# Substitutions in a minibinder against a lipoprotein

The starting design was a 65-residue minibinder with three helices, modelled against a lipoprotein. All structures and outcomes described here were computed, and none was measured in an experiment.

Target sequence: MKKTILLLLILCFSFSGCEKDDICDANTVTTPRLVVTFYDFNNSSVEKTVDNLSIIAEGMEEPITFSGSNLINGSTVSIPLKLDADTTTFRFTLNSGSTNPAALPNEDIIQFNYRRDNIFVSRACGFKTNFTLNGNSPFVHSDAATADGKWMLQVNVKNNIIANENETHLEIFF

Starting binder: QEEDDEKLYLQYFQLEGGKVRALRASEEQQKKFAEAEENGEPFTPEEQQEMLKEQIKYQVKEYKQ

Modelled complex:
Amino acid sequence: MKKTILLLLILCFSFSGCEKDDICDANTVTTPRLVVTFYDFNNSSVEKTVDNLSIIAEGMEEPITFSGSNLINGSTVSIPLKLDADTTTFRFTLNSGSTNPAALPNEDIIQFNYRRDNIFVSRACGFKTNFTLNGNSPFVHSDAATADGKWMLQVNVKNNIIANENETHLEIFF
Amino acid sequence: QEEDDEKLYLQYFQLEGGKVRALRASEEQQKKFAEAEENGEPFTPEEQQEMLKEQIKYQVKEYKQ
């Protein structure tokens, strides 16, 4: 009886030591990424698949990995923005690694310019950041240093308020 | 400890393509948030940025585990 009571007290003490703090649920709203959708320039309502698109941020040694791949083959991508700066620059390489003369790799550069809004979510989740692309010069689109011509024929800001990932923020026509 | 902040934020981009689950706060940070709430003192922009950096460090460390 005394040993059973002692064991129960030890067990209760262990449960008292268990964390009962707020849990940051995996479905909690997170810092959003910039959602890019690609379209056919000659048929601007039709989404267009990029072939082996590689995206690398300035300062990285490797392209960004999405779902275990550093090559995108689809019509949409969601890219992160720097949380410690008001600008983020990416190099977008279409047809990365291709030796096909009809589809050689082509690099474009986009620098995004924005302001950040840090939002307190909860004690367990801390802060998230929303972004708003600047009204003047929300991006600067340039060709790569190799002067291979821009593959992005038009870049358009659809929604400058980046507060979620369930809508397109940027449209790229190629 | 002298960590390269630029390198930390770039490592963050590699976490599922920069898809941040809600950044989990450490127990230490949760205590700081609770104390600030109790005292009615809002965080300055500089404090928010520092806390966000600590959240990213925590997330990167947890992901590598």
């Amino acid at each position: 009886m005394k040993k059973t009571i002692l064991l129960l007290l030890i067990l209760c003490f262990s449960f008292s030591g268990c964390e009962k703090d707020d849990i940051c649920d995996a479905n909690t709203v997170t810092t959003p990424r910039l959602v890019v959708t690609f379209y056919d320039f000659n048929n601007s309502s039709v989404e267009k698949t990029v072939d082996n698109l590689s995206i690398i941020a300035e300062g990285m040694e490797e392209p960004i990995t999405f779902s275990g791949s550093n090559l995108i083959n689809g019509s949409t991508v969601s890219i992160p923005l720097k949380l410690d700066a008001d600008t983020t620059t990416f190099r977008f390489t279409l047809n990365s690694g291709s030796t096909n003369p009809a589809a050689l790799p082509n690099e474009d550069i986009i620098q995004f310019n924005y302001r950040r809004d840090n939002i307190f979510v909860s004690r367990a989740c801390g802060f998230k950041t929303n972004f708003t692309l600047n009204g003047n010069s929300p991006f600067v689109h340039s060709d790569a240093a190799t002067a291979d011509g821009k593959w992005m024929l038009q870049v358009n800001v659809k929604n400058n308020i980046i507060a979620n990932e369930n809508e397109t923020h940027l449209e790229i026509f190629f | 400890q002298e960590e390269d902040d630029e390198k930390l934020y770039l490592q963050y981009f590699q976490l599922e393509g920069g898809k941040v689950r809600a950044l989990r706060a450490s127990e230490e940070q949760q205590k700081k948030f609770a104390e600030a709430e109790e005292n009615g003192e809002p965080f300055t922009p500089e404090e928010q940025q520092e806390m966000l950096k600590e959240q990213i460090k925590y997330q990167v460390k947890e992901y590598k585990q």

Binder helix 1 lay against the target's Met60 and the stretch from Pro80 to Asp84. The following loop ran past target Thr30 and Arg33, while helices 2 and 3 gathered around target Phe127. Each round made substitutions in the template, the best design so far, and was compared with it.

## Round 1: Gly17Met + Leu23Met

Gly17, in helix 1, hydrogen-bonded through its backbone to target Arg33 and Thr65. Leu23, in the loop, only grazed target Cys125, Phe127 and their neighbours. Computed binding went down, and the template stayed.

Met17 lost both hydrogen bonds, and Met23 made only light contact. A backbone this close to the target may leave little room for a side chain at 17, although that substitution was not tested alone.

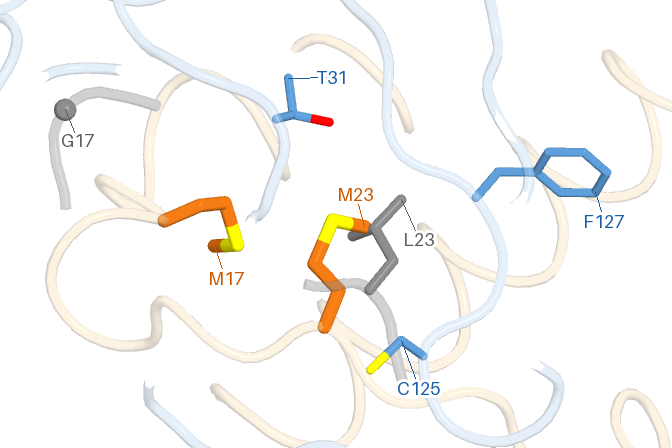
Gly17Met + Leu23Met near target Thr31, Cys125 and Phe127, with the old binder overlaid on the new pose, old side chains gray, new ones orange and target residues blue. Only one of the repeated predictions is pictured each time, with dashes for its possible hydrogen bonds; the text counts only contacts that most of the models share.

## Round 2: Glu16Gln + Leu52Ile

Glu16, in helix 1, brushed target Arg33 and Thr65, while Leu52, in helix 3, packed against target Leu83 and Phe127. The pair was predicted to bind better and became the template.

Gln16 rested on target Pro80 and made a backbone hydrogen bond to target Arg33. Ile52 kept leucine's partners and added target Asn118. Either closer fit could have helped.

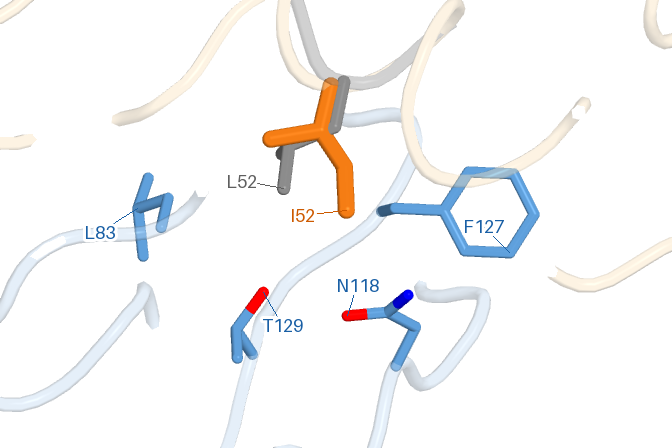
Leu52Ile among target Leu83, Asn118, Phe127 and Thr129.

## Round 3: Glu6Leu

Glu6, early in helix 1, made only passing contact with target Gly59. With leucine there, computed binding went down.

Leu6 merely skimmed target Lys82. The substitution probably exposed a hydrophobic side chain while removing a negative charge near that lysine.

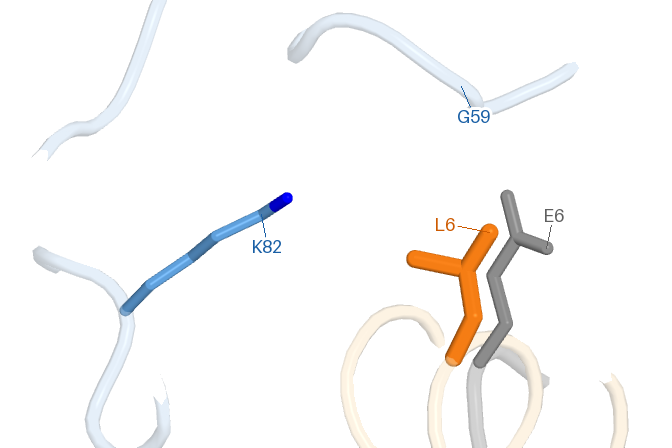
Glu6Leu near target Gly59 and Lys82.

## Round 4: Phe13Trp + Gly18Gln

Phe13, in helix 1, sat in a largely hydrophobic patch formed by target Ala57, Met60, Pro80, Leu81, Lys82, Thr88 and Phe90. Gly18 lay just within reach of target Thr65. This variant was predicted to bind worse.

Gln18 leaned on target Thr65, but Trp13 lost target Leu81 and Lys82, and binder residues 14, 16 and 17 lost hydrogen bonds. Added bulk at either position may have unseated the helix end.

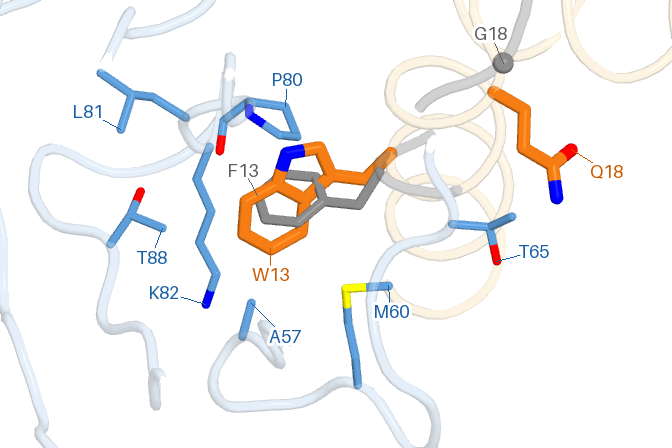
Phe13Trp + Gly18Gln with target Met60, Thr65, Pro80, Leu81 and Lys82.

## Round 5: Arg24Ile + Glu37Asn

Arg24, in the loop, lightly touched target Cys24, Ala124 and Cys125. Glu37, in helix 2, formed a salt bridge with target Arg123. Replacing both lowered computed binding.

Ile24 only grazed target Ala124, and neutral Asn37 had no lasting partner. The missing salt bridge is a plausible cause, though the pairing leaves this open.

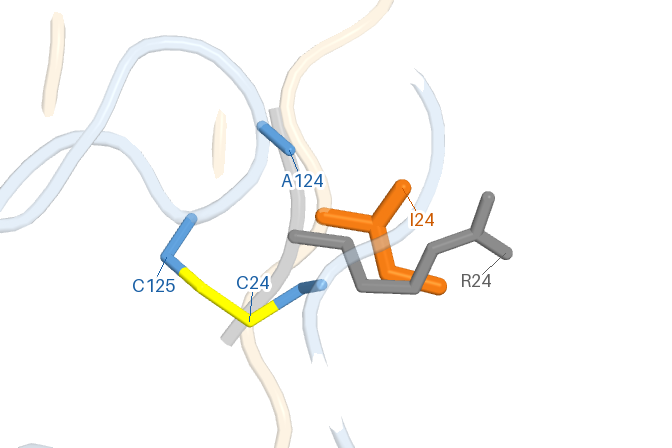
Arg24Ile beside target Cys24, Ala124 and Cys125.

## Round 6: Phe13Trp + Leu23Met

Phe13 occupied the patch around target Met60 and Pro80, and Leu23 lay loosely near target Cys125 and Phe127. Computed binding went down.

Met23 settled against target Phe127, but Trp13 lost target Leu81, Lys82 and Thr88, and binder Tyr9 came away from target Leu83. With round 4, this suggests that tryptophan is too large here, although it was never tried alone.

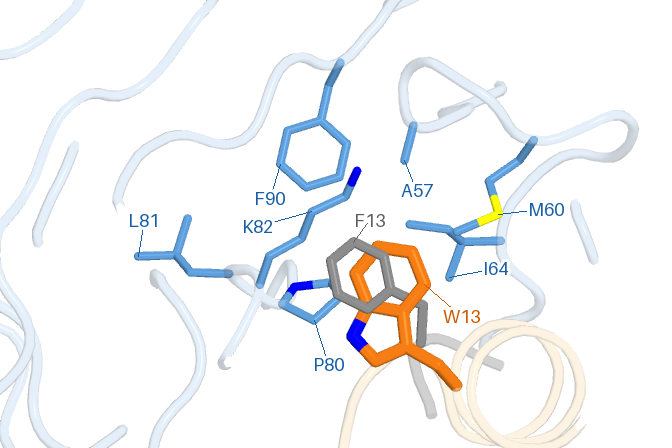
Phe13Trp with target Ala57, Met60, Pro80, Leu81, Lys82 and Phe90.

## Round 7: Phe33Pro + Gln48Arg

Binder Phe33, in helix 2, packed against target Phe120, Arg123, Gly126 and Phe127. Gln48, in helix 3, hydrogen-bonded to target Asn118 and touched target Phe127. The result was predicted to bind worse.

Arg48 kept both partners, whereas Pro33 retained only target Phe120, and binder Glu37 lost its salt bridge. Proline seems the likelier cause, since it covers less surface and tends to disrupt helices.

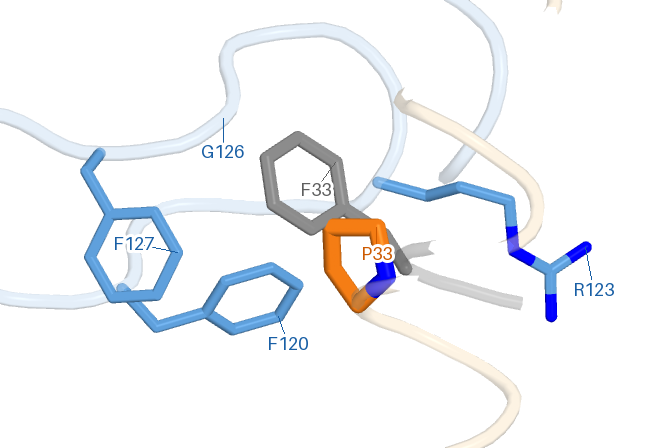
Phe33Pro facing target Phe120, Arg123, Gly126 and Phe127.

## Round 8: Gln16Ser + Ile52Leu

Gln16 contacted target Arg33 and Pro80, and Ile52 lay against target Leu83, Asn118 and Phe127. Computed binding was essentially unchanged, so the template was kept.

Ser16 had no stable contact, and Leu52 lost target Asn118. New contacts from binder Lys7 and Leu10 may have compensated. Neither Gln16 nor Ile52 therefore appeared indispensable.

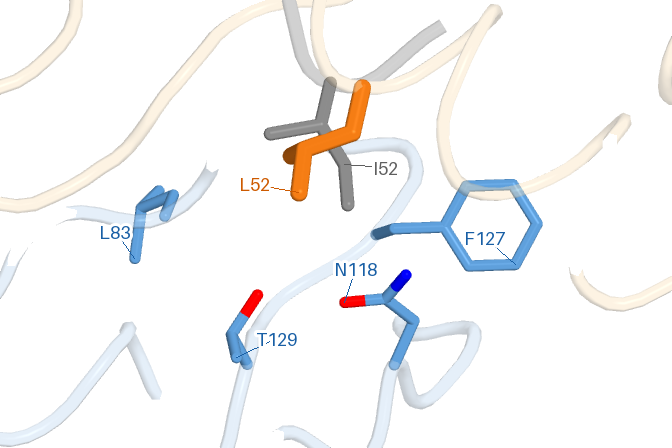
Ile52Leu among target Leu83, Asn118, Phe127 and Thr129.

## Round 9: Gln1Asn

Gln1, at the binder's amino terminus, had no regular contact with the target. Asparagine left computed binding about level, and the template stood.

Asn1 made no lasting contact either. Exchanging similar polar residues away from the interface would be expected to matter little.

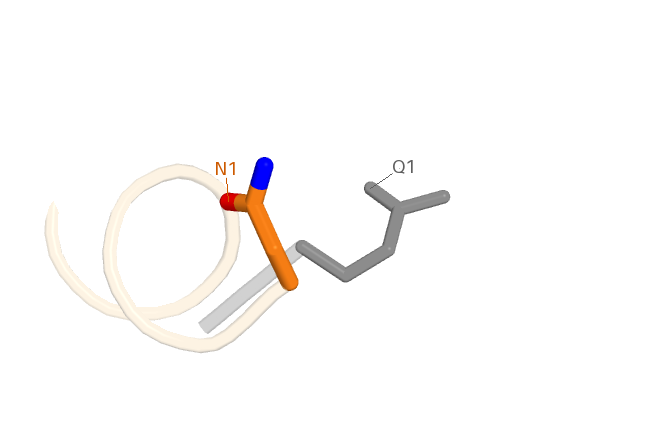
Gln1Asn, with no target residue close enough to show.

## Round 10: Arg21Glu + Gln48Leu

Arg21, in the loop, formed a salt bridge with target Glu165 while lying against the like-charged target Arg33. Gln48 contacted target Asn118 and Phe127. Computed binding went down sharply.

Glu21 only brushed target Ala26 and Thr30. Leu48 stayed on target Phe127 but could not make the hydrogen bond to Asn118, and binder Met51 lost Phe127. Repulsion from target Glu165 and a loosened helix 3 may both have contributed.

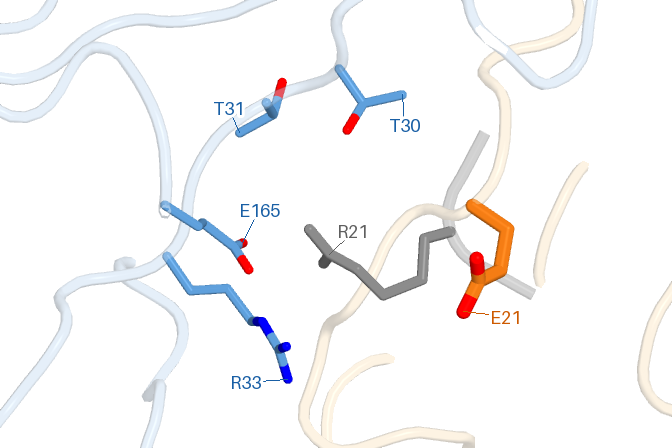
Arg21Glu near target Thr30, Thr31, Arg33 and Glu165.

## Round 11: Phe13Asn

Phe13 spanned the patch from target Met60 to Leu81 and Phe90. With asparagine in its place, the design was predicted to bind worse.

Asn13 reached only target Pro80, and binder Tyr9, Leu10 and Tyr12 also lost contacts. A small polar amide is probably a poor cover for this nonpolar surface.

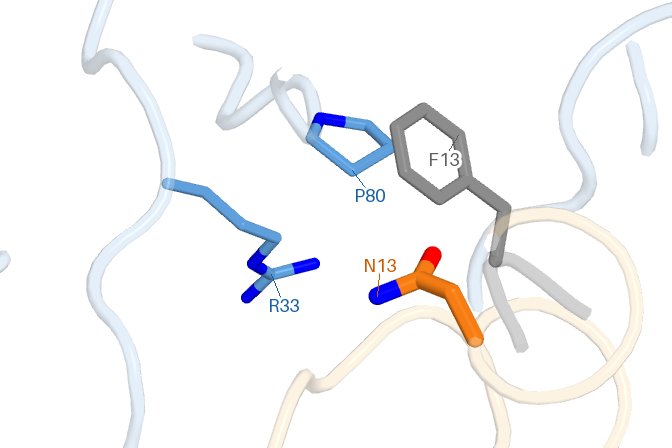
Phe13Asn near target Arg33 and Pro80, with the old binder overlaid on the new pose.

## Round 12: Phe13Arg

This substitution put a long, charged side chain where Phe13 met target Met60, Pro80 and Leu81. Computed binding went down.

Arg13 kept only target Pro80 from that patch and brought its positive charge near target Arg33. Lost hydrophobic contact and repulsion are both likely reasons.

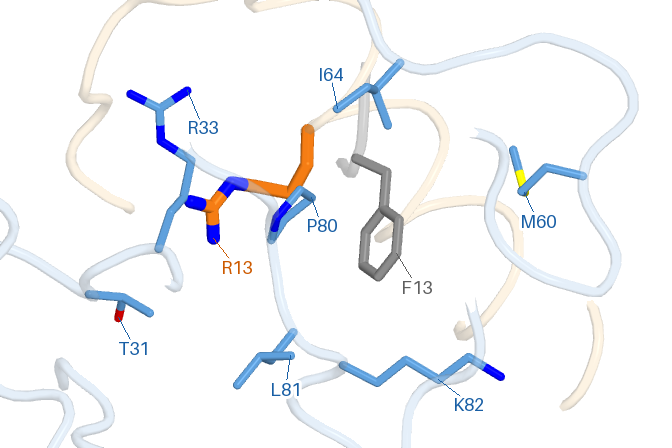
Phe13Arg with target Arg33, Met60, Pro80, Leu81 and Lys82.

## Round 13: Phe33Arg

The ring of binder Phe33 lay among target Phe120, Arg123, Gly126 and Phe127. The arginine variant was predicted to bind worse.

The new side chain kept target Phe120 and Arg123 and hydrogen-bonded to the latter's backbone, but lost Gly126 and Phe127. That bond apparently did not make up for the ring's packing.

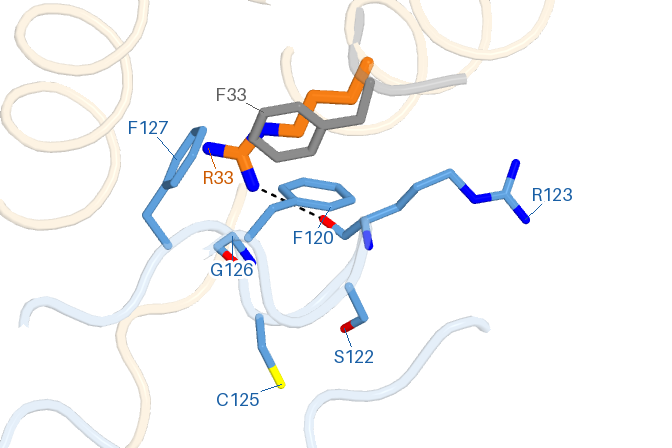
Phe33Arg facing target Phe120, Arg123, Gly126 and Phe127.

## Round 14: Gln30Trp + Ala34Trp

In helix 2, Gln30 rested on target Arg123 and Ala124, and Ala34 touched the same arginine. Installing both tryptophans reduced computed binding.

Trp30 barely reached target Arg123, and Trp34 found no new partner. This edge of the site seems to offer no pocket for such large rings.

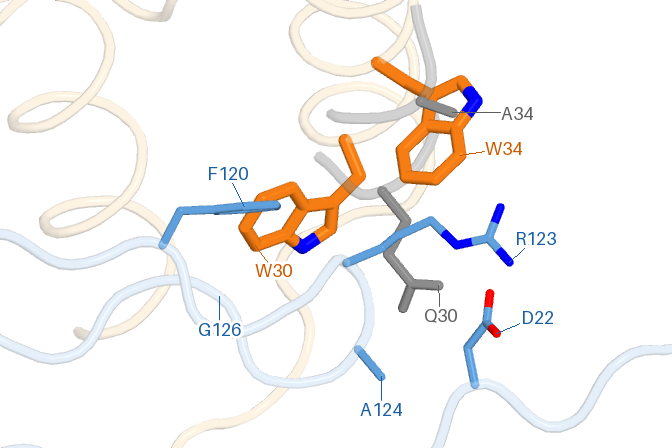
Gln30Trp + Ala34Trp near target Phe120, Arg123 and Ala124.

## Round 15: Arg21Lys

Arg21 contacted target Arg33 and Glu165. Although lysine preserves the charge, computed binding went down.

Lys21 lost both partners and only skimmed target Thr30, while binder Gln55 lost its hydrogen bond to target Cys125. Lysine may have kept the cost of a positive charge near target Arg33 without the benefit of the salt bridge.

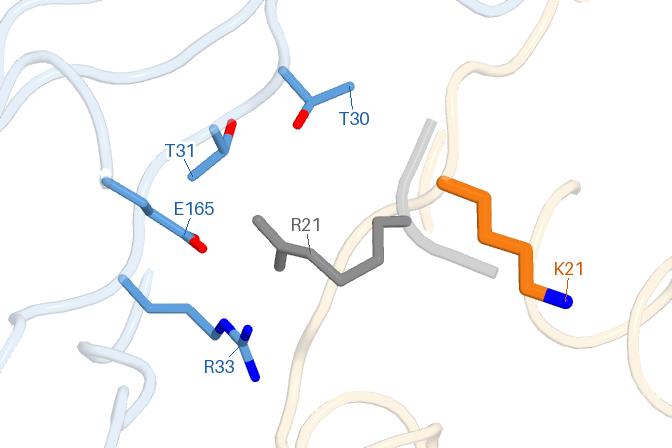
Arg21Lys near target Thr30, Thr31, Arg33 and Glu165.

## Round 16: Phe33Met

Here a flexible hydrophobic chain replaced binder Phe33 against target Phe120, Arg123, Gly126 and Phe127. It was predicted to bind worse.

Met33 kept all those partners, so its contacts do not explain the result, although distant binder residues 14 and 17 lost hydrogen bonds. A flat, rigid ring may simply fit better between the target's phenylalanines.

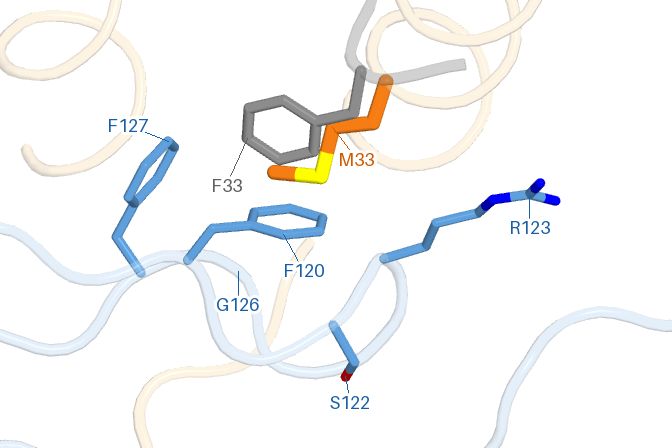
Phe33Met facing target Phe120, Arg123, Gly126 and Phe127.

## Round 17: Phe13Leu + Arg21Met

Phe13 covered the hydrophobic patch around target Met60 and Pro80, while Arg21 sat by target Arg33 and Glu165. Computed binding went up, and both substitutions entered the template.

Leu13 touched less of the patch but held target Met60, Pro80, Leu81 and Lys82. Met21 had no steady partner, so the salt bridge was dispensable in this combination. Binder Gln16 and Gly17 made new contacts with target Arg33, and Gln16 also bonded to the backbone of target Thr31. A compact hydrophobic residue at 13 or the removal of charge at 21 may have let this region settle, but neither can be credited alone.

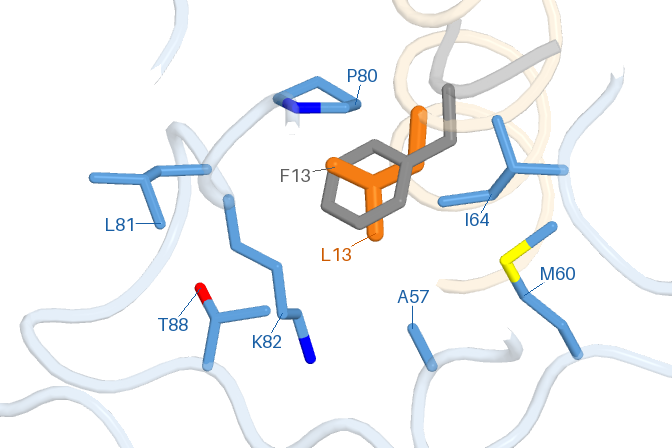
Phe13Leu with target Ala57, Met60, Pro80, Leu81 and Lys82.

## Round 18: Leu23Met

In the updated template, Leu23 made only faint contact with target Leu83 and Cys125. The methionine variant was predicted to bind better and was carried forward.

Met23 packed against target Thr30, Cys125 and Lys128, probably because its longer, unbranched chain could reach them. In rounds 1 and 6, its partner substitutions may have masked a benefit, or the benefit may depend on the newer template.

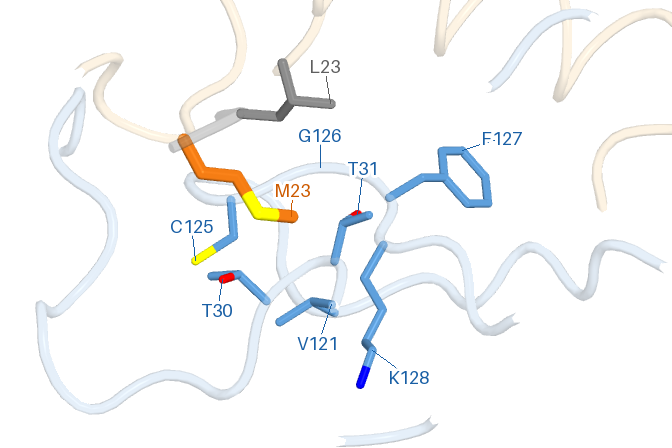
Leu23Met among target Thr30, Cys125, Phe127 and Lys128.

## Round 19: Leu15Asn + Arg24His

Leu15, in helix 1, had no steady target contact, and Arg24 grazed target Cys24, Ala124 and Cys125. Computed binding went down steeply, and the template was retained.

Neither new residue held the target, yet the binder shifted, with Tyr12 losing target Leu83 and Leu13 losing target Leu81. Direct contacts explain little here. Asparagine favors helices less than leucine and may have unsettled helix 1.

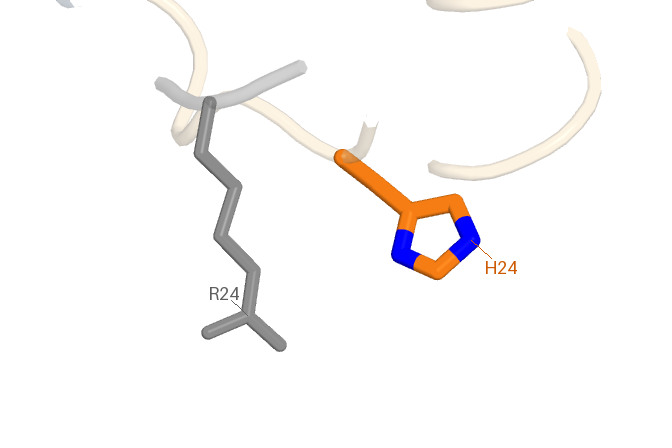
Leu15Asn + Arg24His at position 24, with the old binder overlaid on the new pose and no target residue close enough to show.

## The final design

The best design came from round 18 and carried Phe13Leu + Glu16Gln + Arg21Met + Leu23Met + Leu52Ile. It was predicted to bind far better than the start, with a confidently modelled interface.

Final binder: QEEDDEKLYLQYLQLQGGKVMAMRASEEQQKKFAEAEENGEPFTPEEQQEMIKEQIKYQVKEYKQ

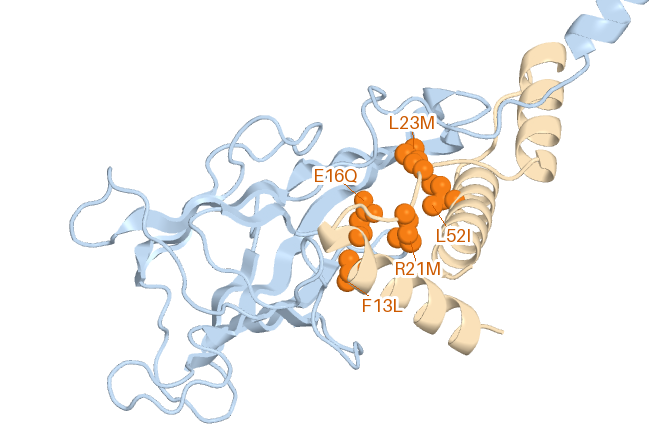
The final complex, with the target pale blue, the binder pale orange and side chains that differ from the start as orange spheres.

## What this target wants from a binder

The predictions favor hydrophobic cover in two regions. Around target Met60 and Pro80 to Leu83, binder position 13 suits leucine or phenylalanine, supported by Tyr9, Leu10 and Tyr12. Around target Phe120 and Phe127, they favor phenylalanine at binder position 33, with isoleucine or leucine at 52. Binder Phe43 and Met51 also covered target Phe127, and Gln49 and Gln55 supplied hydrogen bonds, though these were never varied.

Between the two regions, the predictions favor methionine at binder position 23, at least in the final setting, and neutral methionine at 21 alongside Leu13. With less certainty, they favor keeping Gly17 and Gly18, whose backbones bonded to the target, along with Leu15, Arg24, Glu37 and Gln48.

On the binder, they argue against polar, charged or oversized residues at 13, against proline, arginine or methionine at 33, and against lysine or probably glutamate at 21. Hydrophobic bulk with nowhere to pack, as with leucine at 6 or the tryptophan pair at 30 and 34, is also predicted to weaken binding.